Edits to a minibinder against a Variovorax SmpA/OmlA lipoprotein

The target, a SmpA/OmlA domain-containing lipoprotein from Variovorax sp. Root318D1, or possibly one domain of it: MVPTDPRVALGSWSPEVQKAVYAAKVVPGMTRPQVLMALSYPSRNDTKDLNASSWRYWTIQEDEPVDILFGADGAVSGFSGKPSAVRAVEFRR

The starting 78-residue minibinder: MRRSRRRRRRRFKKFLKFKINNTKEHLKTGPSGGISPEDREEFLAFLEKLEEALENGEESPEELEKKFHKYHIKIFPL

Modelled complex:
């Protein structure tokens, strides 16, 4: 049985990813599991399965979606949305 | 003045409910990224308590969102 303590896995990630996750934000290069830890699950109405190349999240502004874009390597390649929606999820140092 | 602040708090409550429901749906119906059955049940129980606190209004939606995030990081399966 493999240990499933996420605090141990989080501690092994780069300092920038750790800071992003604790801030509930995303930085390019994060994997799908890392994005889930930072942002929680996306709505299944907008993201039918987690293998999708983009995941749609909604901000507190209700009508401002932001898409987290995954590259072919499975890592975040960027974001798509209005500047205010991107700011809601993008980690800035 | 007070109206915009009340509207903002209502949006926060609605937003947190949305996140809670998204999480519950993934925990109940699909692969949860390897989360153990015990951790899954613990997480679901936590989400039920969080929803109750949100409906009761004893803590602000902002503080409850912080609790959600801290717990989510702690139990998330990797």
């Amino acid at each position: 049985m493999v240990p499933t303590d996420p605090r141990v896995a989080l501690g092994s990630w780069s300092p920038e990813v750790q800071k992003a996750v604790y801030a509930a934000k995303v930085v390019p290069g994060m994997t799908r599991p890392q994005v889930l830890m930072a942002l929680s699950y996306p709505s299944r109405n907008d993201t039918k399965d987690l293998n999708a190349s983009s995941w749609r999240y909604w901000t507190i502004q209700e009508d401002e979606p932001v898409d987290i874009l995954f590259g072919a390597d499975g890592a975040v390649s960027g974001f798509s949305g209005k500047p205010s929606a991107v700011r809601a999820v993008e980690f800035r140092r | 003045m007070r109206r915009s602040r009340r509207r903002r708090r209502r949006r926060f409550k609605k937003f947190l409910k949305f996140k809670i429901n998204n999480t519950k749906e993934h925990l109940k119906t699909g692969p949860s990224g390897g989360i153990s059955p015990e951790d899954r049940e613990e997480f679901l129980a936590f989400l039920e308590k969080l929803e109750e606190a949100l409906e009761n209004g004893e803590e602000s939606p902002e503080e409850l969102e912080k609790k959600f995030h801290k717990y989510h990081i702690k139990i998330f399966p990797l």

The site had two parts. The binder's first helix lay along target residues Y41 to R44 and reached L50, W58, T59 and I60. Its third helix and tail covered a largely nonpolar patch around the target's V21, Y22, L36 and M37. All structures and outcomes here were computational predictions, and none was tested experimentally. Each variant was made from, and compared with, the best design so far, called the template.

1. H26M was predicted to be harmful. In the binder's first helix, H26 had rested against the target's Y41, R44 and L50 and hydrogen-bonded to the P42 backbone. The variant could not be placed reliably, perhaps because methionine offers neither a flat ring nor a comparable hydrogen bond.

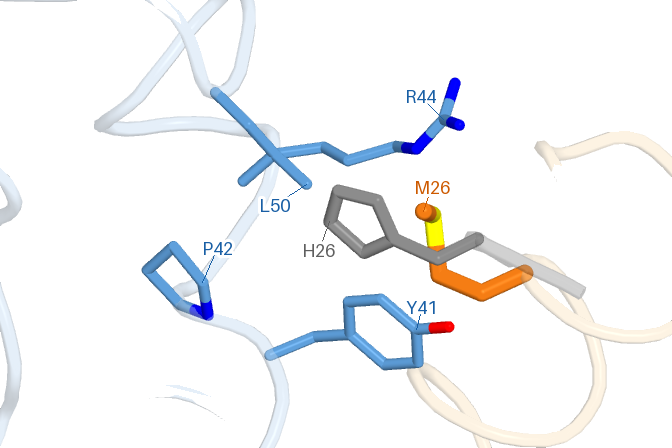
H26M beside target residues Y41, P42, R44 and L50, with the old side chain gray, the new one orange and the target's residues blue. In every panel, a dashed line is a polar contact in that particular model; the text follows the consensus of the predictions, so the two can differ.

2. F12W/K19A, both in the first helix, was also predicted to be harmful. F12 had leaned on the target's I60, while K19 only grazed its L39 and S40. The binding mode became uncertain, so the larger ring and the missing lysine could not be judged separately.

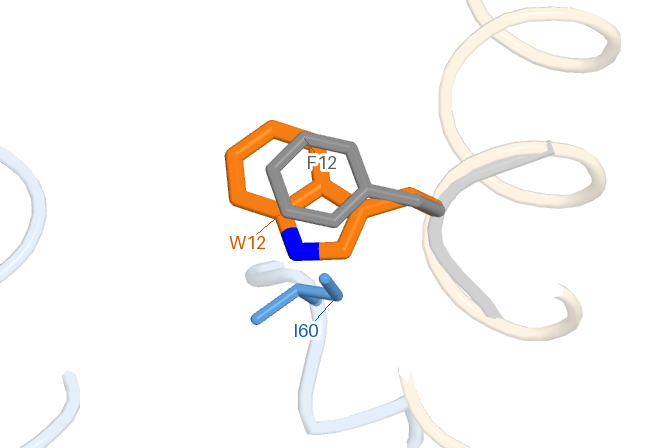
F12W near the target's I60, with the variant laid onto the earlier pose.

3. F76Y was predicted to harm the design. F76, in the binder's tail, had nestled against the target's L36, M37 and Y41. No dependable arrangement emerged with tyrosine, whose added hydroxyl may have been hard to accommodate in such nonpolar surroundings.

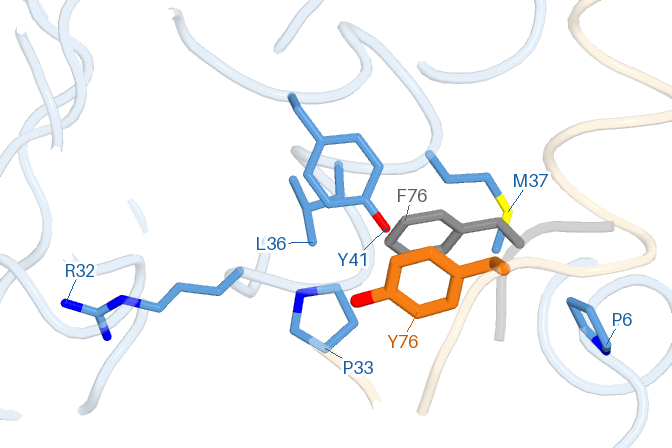
F76Y among target residues P33, L36, M37 and Y41.

4. F15L/E25M came out as harmful in the prediction. On the first helix, F15 had covered the target's T59 and I60, and E25 had brushed its R44. The variant found no convincing position. Losing the ring or losing an acid near arginine could each have contributed.

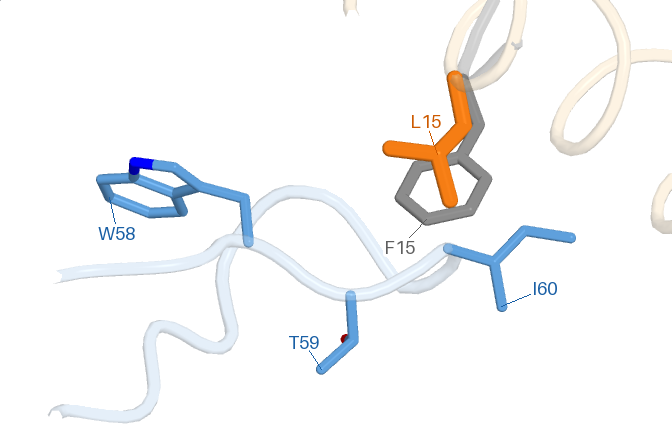
F15L near target residues W58, T59 and I60, with the variant laid onto the earlier pose.

5. For F15V/T29W, the prediction was again harmful. Valine shortened the side chain facing the target's T59 and I60, while tryptophan removed the hydroxyl of T29, a first-helix residue that had hydrogen-bonded to the target's R44. The complex was too uncertain to blame either edit.

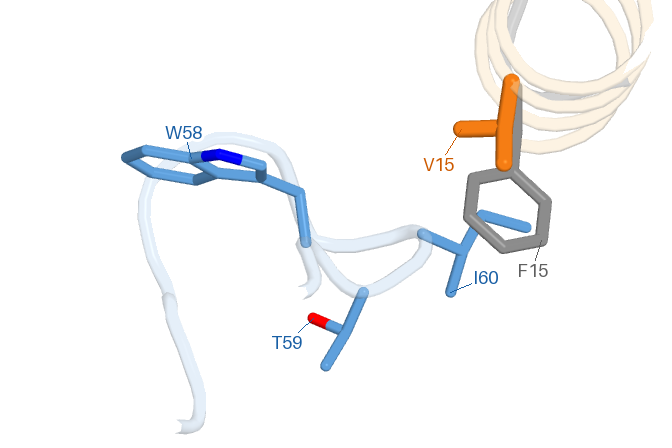
F15V near target residues W58, T59 and I60, with the variant laid onto the earlier pose.

6. H26T was predicted to be harmful. Like methionine, threonine left the binder without a well-defined placement. It is polar but short, so the two results suggested that histidine supplied both a broad face for the target's Y41, R44 and L50 and the reach to bond with the P42 backbone.

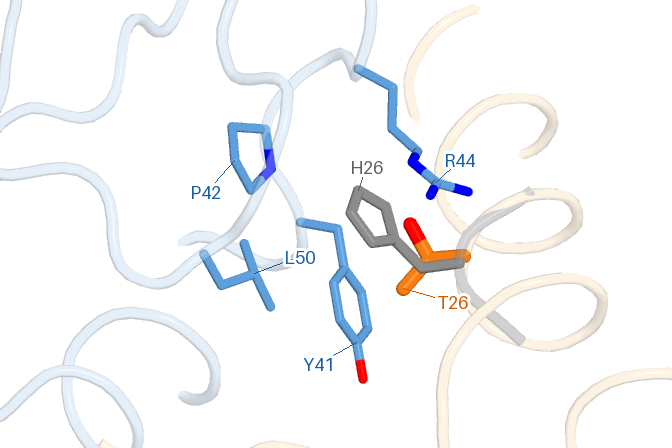
H26T beside target residues Y41, P42, R44 and L50, with the variant laid onto the earlier pose.

7. P31D was predicted to be helpful, and the variant became the template. In the loop after the first helix, proline had made no lasting contact, whereas aspartate lay against the target's L50. The binder's T29 also settled against target R44, although its F68 left target S40. Removing the proline ring may have let the loop fit more closely.

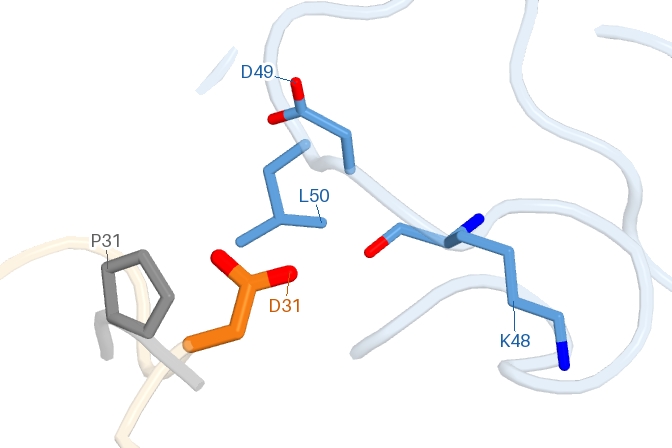
P31D near target residues K48, D49 and L50, with the old binder laid onto the new pose.

8. F15R was predicted to do harm. Arginine still reached the target's I60 but gave up T59, and the binder's N22 lost touch with target S43. Together with the leucine and valine variants, this suggested a preference for a broad aromatic ring, though only here was position 15 changed alone.

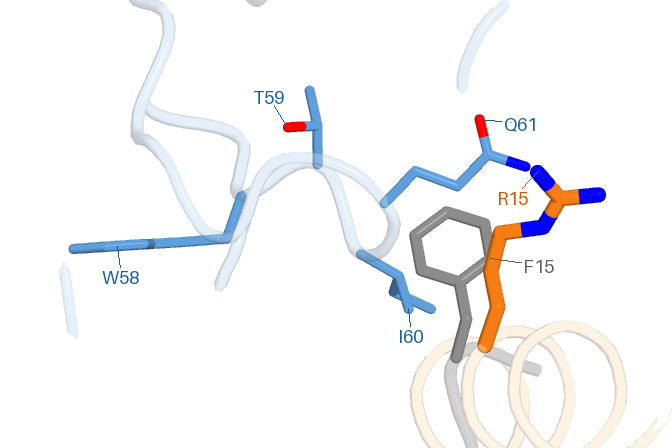
F15R beside target residues W58, T59, I60 and Q61.

9. H69I, in the third helix, was harmful according to the prediction. Histidine had hydrogen-bonded to the backbone of the target's V21 and Y22 and touched A24 and A38. Isoleucine held none of these contacts, and the binder's N22 and H72 lost backbone hydrogen bonds too. New packing elsewhere apparently did not make up for the polar interactions.

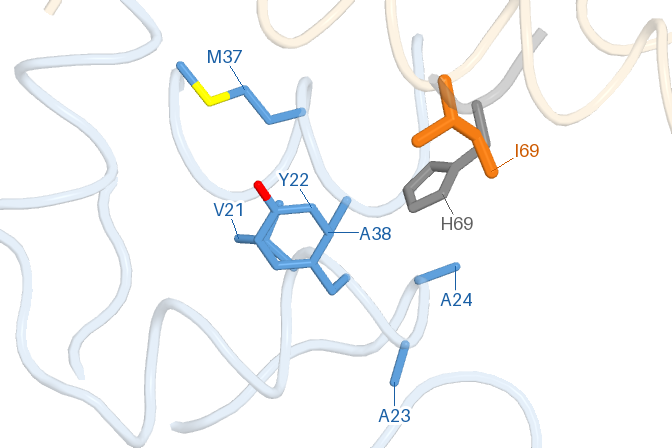
H69I near target residues V21, Y22, A24 and A38.

10. L27N was predicted to be harmful. In the template, this first-helix leucine lay against the target's Y41, and asparagine did not. Hydrogen bonds shifted around the interface, with the binder's K19 and H72 gaining them and N22, T29 and H69 losing them. A nonpolar neighbor probably suited the tyrosine ring better.

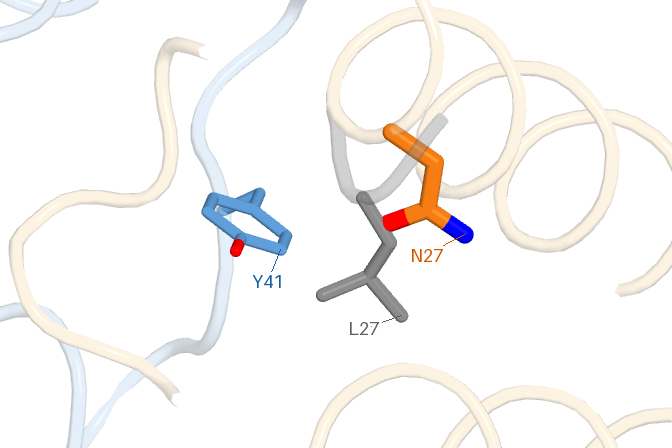
L27N next to the target's Y41.

11. I73G was predicted to be very harmful. I73, in the third helix, had sat against the target's V21 and Y22, and without it the binder had no credible docking position. Glycine removes the whole hydrophobic side chain and tends to destabilize helices, and both effects may have mattered.

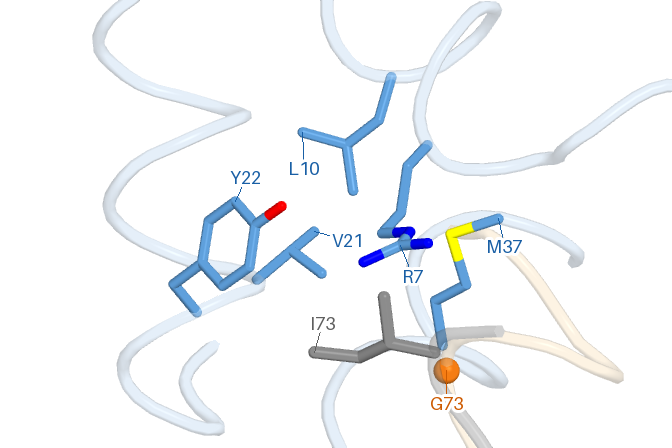
I73G near target residues V21, Y22 and M37, with the variant laid onto the earlier pose.

12. With N22E, the predicted effect was harmful. From the first helix, asparagine had hydrogen-bonded to the backbone of the target's Y41, P42 and R44 and touched S43. Glutamate kept only the R44 bond, and the binder's T29 lost its hold on that arginine. An amide can both donate and accept hydrogen bonds, which likely suited this exposed backbone better than a longer, accepting-only carboxylate.

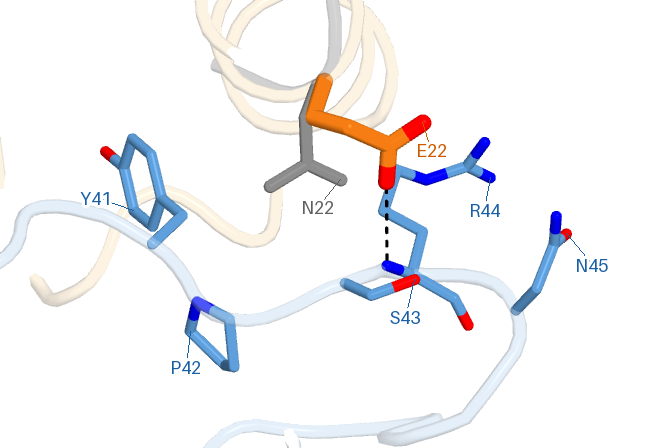
N22E along target residues Y41 to N45.

13. F18Y was predicted to be very helpful and was carried forward. In the template, this first-helix phenylalanine merely skimmed the target's S43, while tyrosine rested firmly against it. The binder's N22, H26 and F68 gained packing against target P42, L50 and S40 respectively, although N22 lost its backbone hydrogen bonds. The helix may have seated better, but these contacts did not fully explain so large a gain.

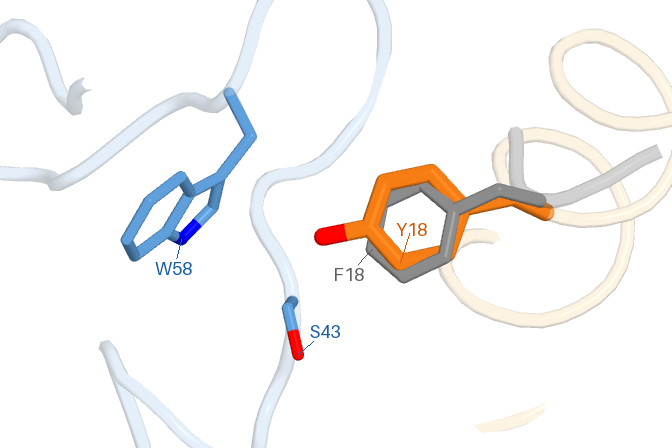
F18Y beside target residues S43 and W58.

14. H72N was predicted to harm the interface. This third-helix histidine had spanned the target's M37, S40 and Y41, but asparagine reached only M37. The binder's F68 also came away from target S40, while its N22 picked up target Y41. The smaller, polar side chain probably covered too little surface.

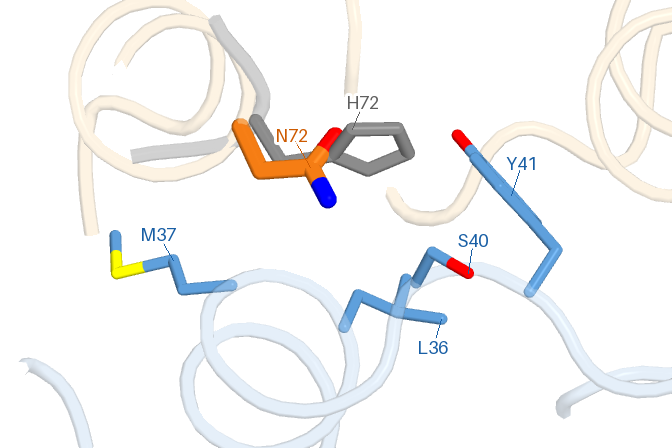
H72N near target residues L36, M37, S40 and Y41.

15. S32T was predicted to help, giving a new template. This loop residue hydrogen-bonded to the target's Y41 through its own backbone both before and after. The difference lay next door, where the binder's D31 formed a salt bridge with target R44 and touched target D49 without the earlier close approach of like charges. Threonine's branching may have steadied the loop.

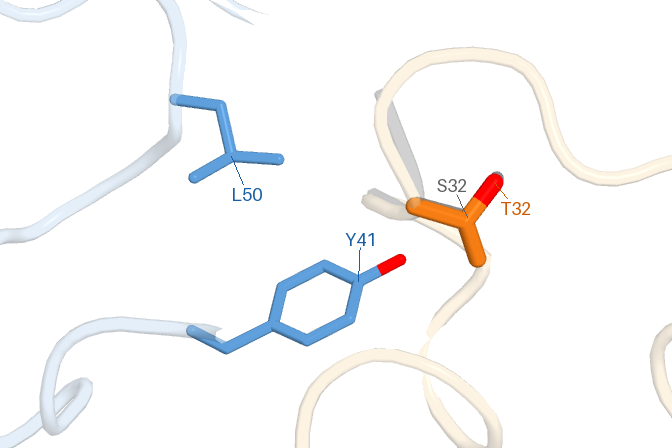
S32T near target residues Y41 and L50.

16. K14R/H72L was predicted to be helpful, and both edits were kept. Position 14, in the first helix, had no consistent target contact with either side chain. L72 gave up the target's Y41 but, unlike asparagine, retained S40 as well as M37, and the binder's F76 gained target P33. Meanwhile its D31 lost the salt bridge and again came close to the target's acidic D49. Leucine plausibly suited the methionine surface, but neither edit was tested alone.

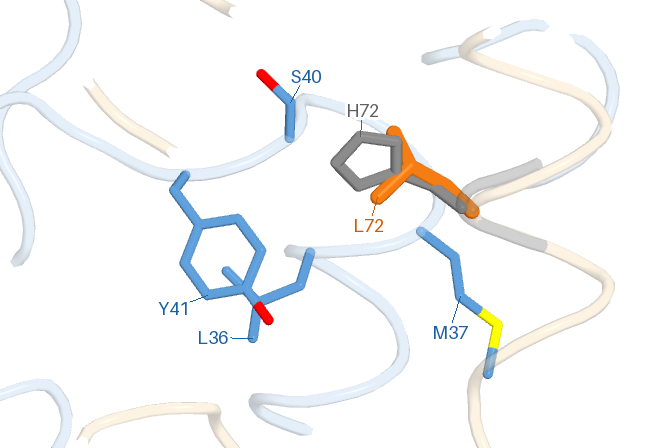
H72L near target residues L36, M37, S40 and Y41.

17. P77S was predicted to be harmless but no improvement, so the template stayed. The proline in the binder's tail had not engaged the target, and serine only brushed its V8, W13 and M37. Neither this nor a new contact between binder F43 and target Y41 made an appreciable difference.

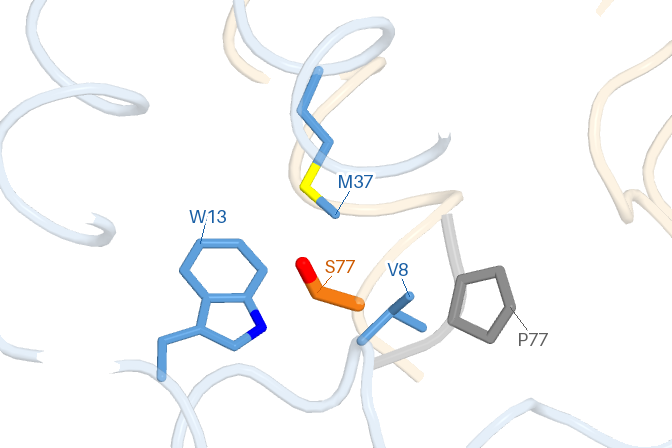
P77S near target residues V8, W13 and M37.

18. E62Q was predicted to be neutral and was not kept. Neither side chain at this third-helix position engaged the target, which probably explained why removing the charge mattered little. The binder's L78 gained a contact with target A9 without evident benefit.

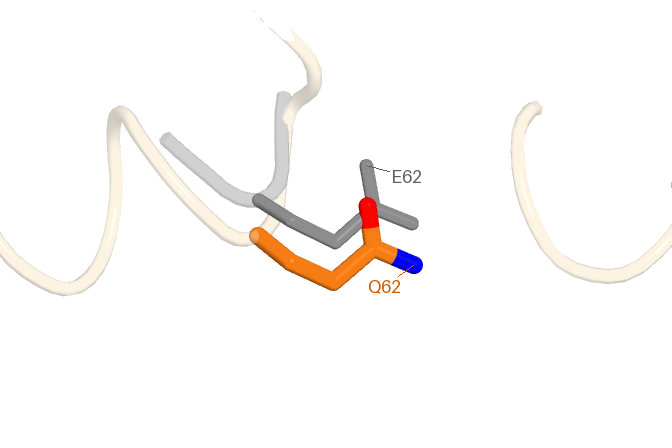
E62Q, with no target residue close enough to be drawn.

The best design came from variant 16 and carried K14R/F18Y/P31D/S32T/H72L. It was predicted to be far better than the start, with a confidently modelled interface.

Its sequence: MRRSRRRRRRRFKRFLKYKINNTKEHLKTGDTGGISPEDREEFLAFLEKLEEALENGEESPEELEKKFHKYLIKIFPL

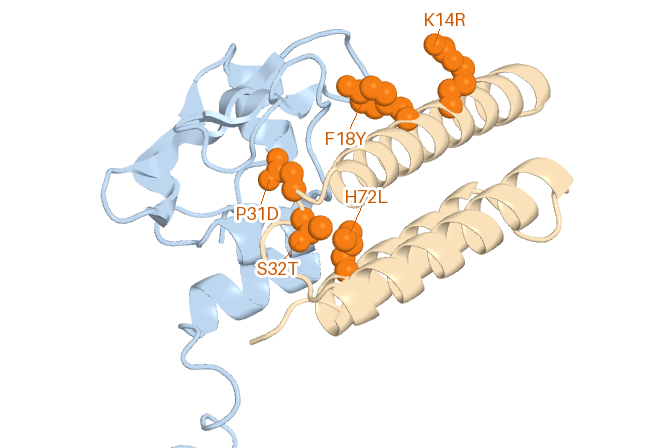
The final complex, with the target pale blue, the binder pale orange and the side chains that differ from the start shown as orange spheres.

Along the target's Y41 to R44 stretch, the predictions favored a binder with tyrosine at 18 against S43, a neutral amide at 22, histidine at 26 bonding to the P42 backbone, and a nonpolar residue at 27. They favored keeping phenylalanine at 15 over the target's T59 and I60. In the binder's loop they preferred aspartate at 31, against target L50, and threonine at 32, despite the nearby negative charge of target D49.

On the target's V21, Y22, L36 and M37 patch, the predictions favored hydrophobic binder side chains: isoleucine at 73, phenylalanine at 76 and, less certainly, leucine at 72. Histidine at 69 supplied a hydrogen bond to the target's backbone. The changes to avoid were replacing the histidines at 26 and 69, adding charge at 15 or 22, putting asparagine at 27 or 72, stripping the side chain from 73, and adding a hydroxyl at 76.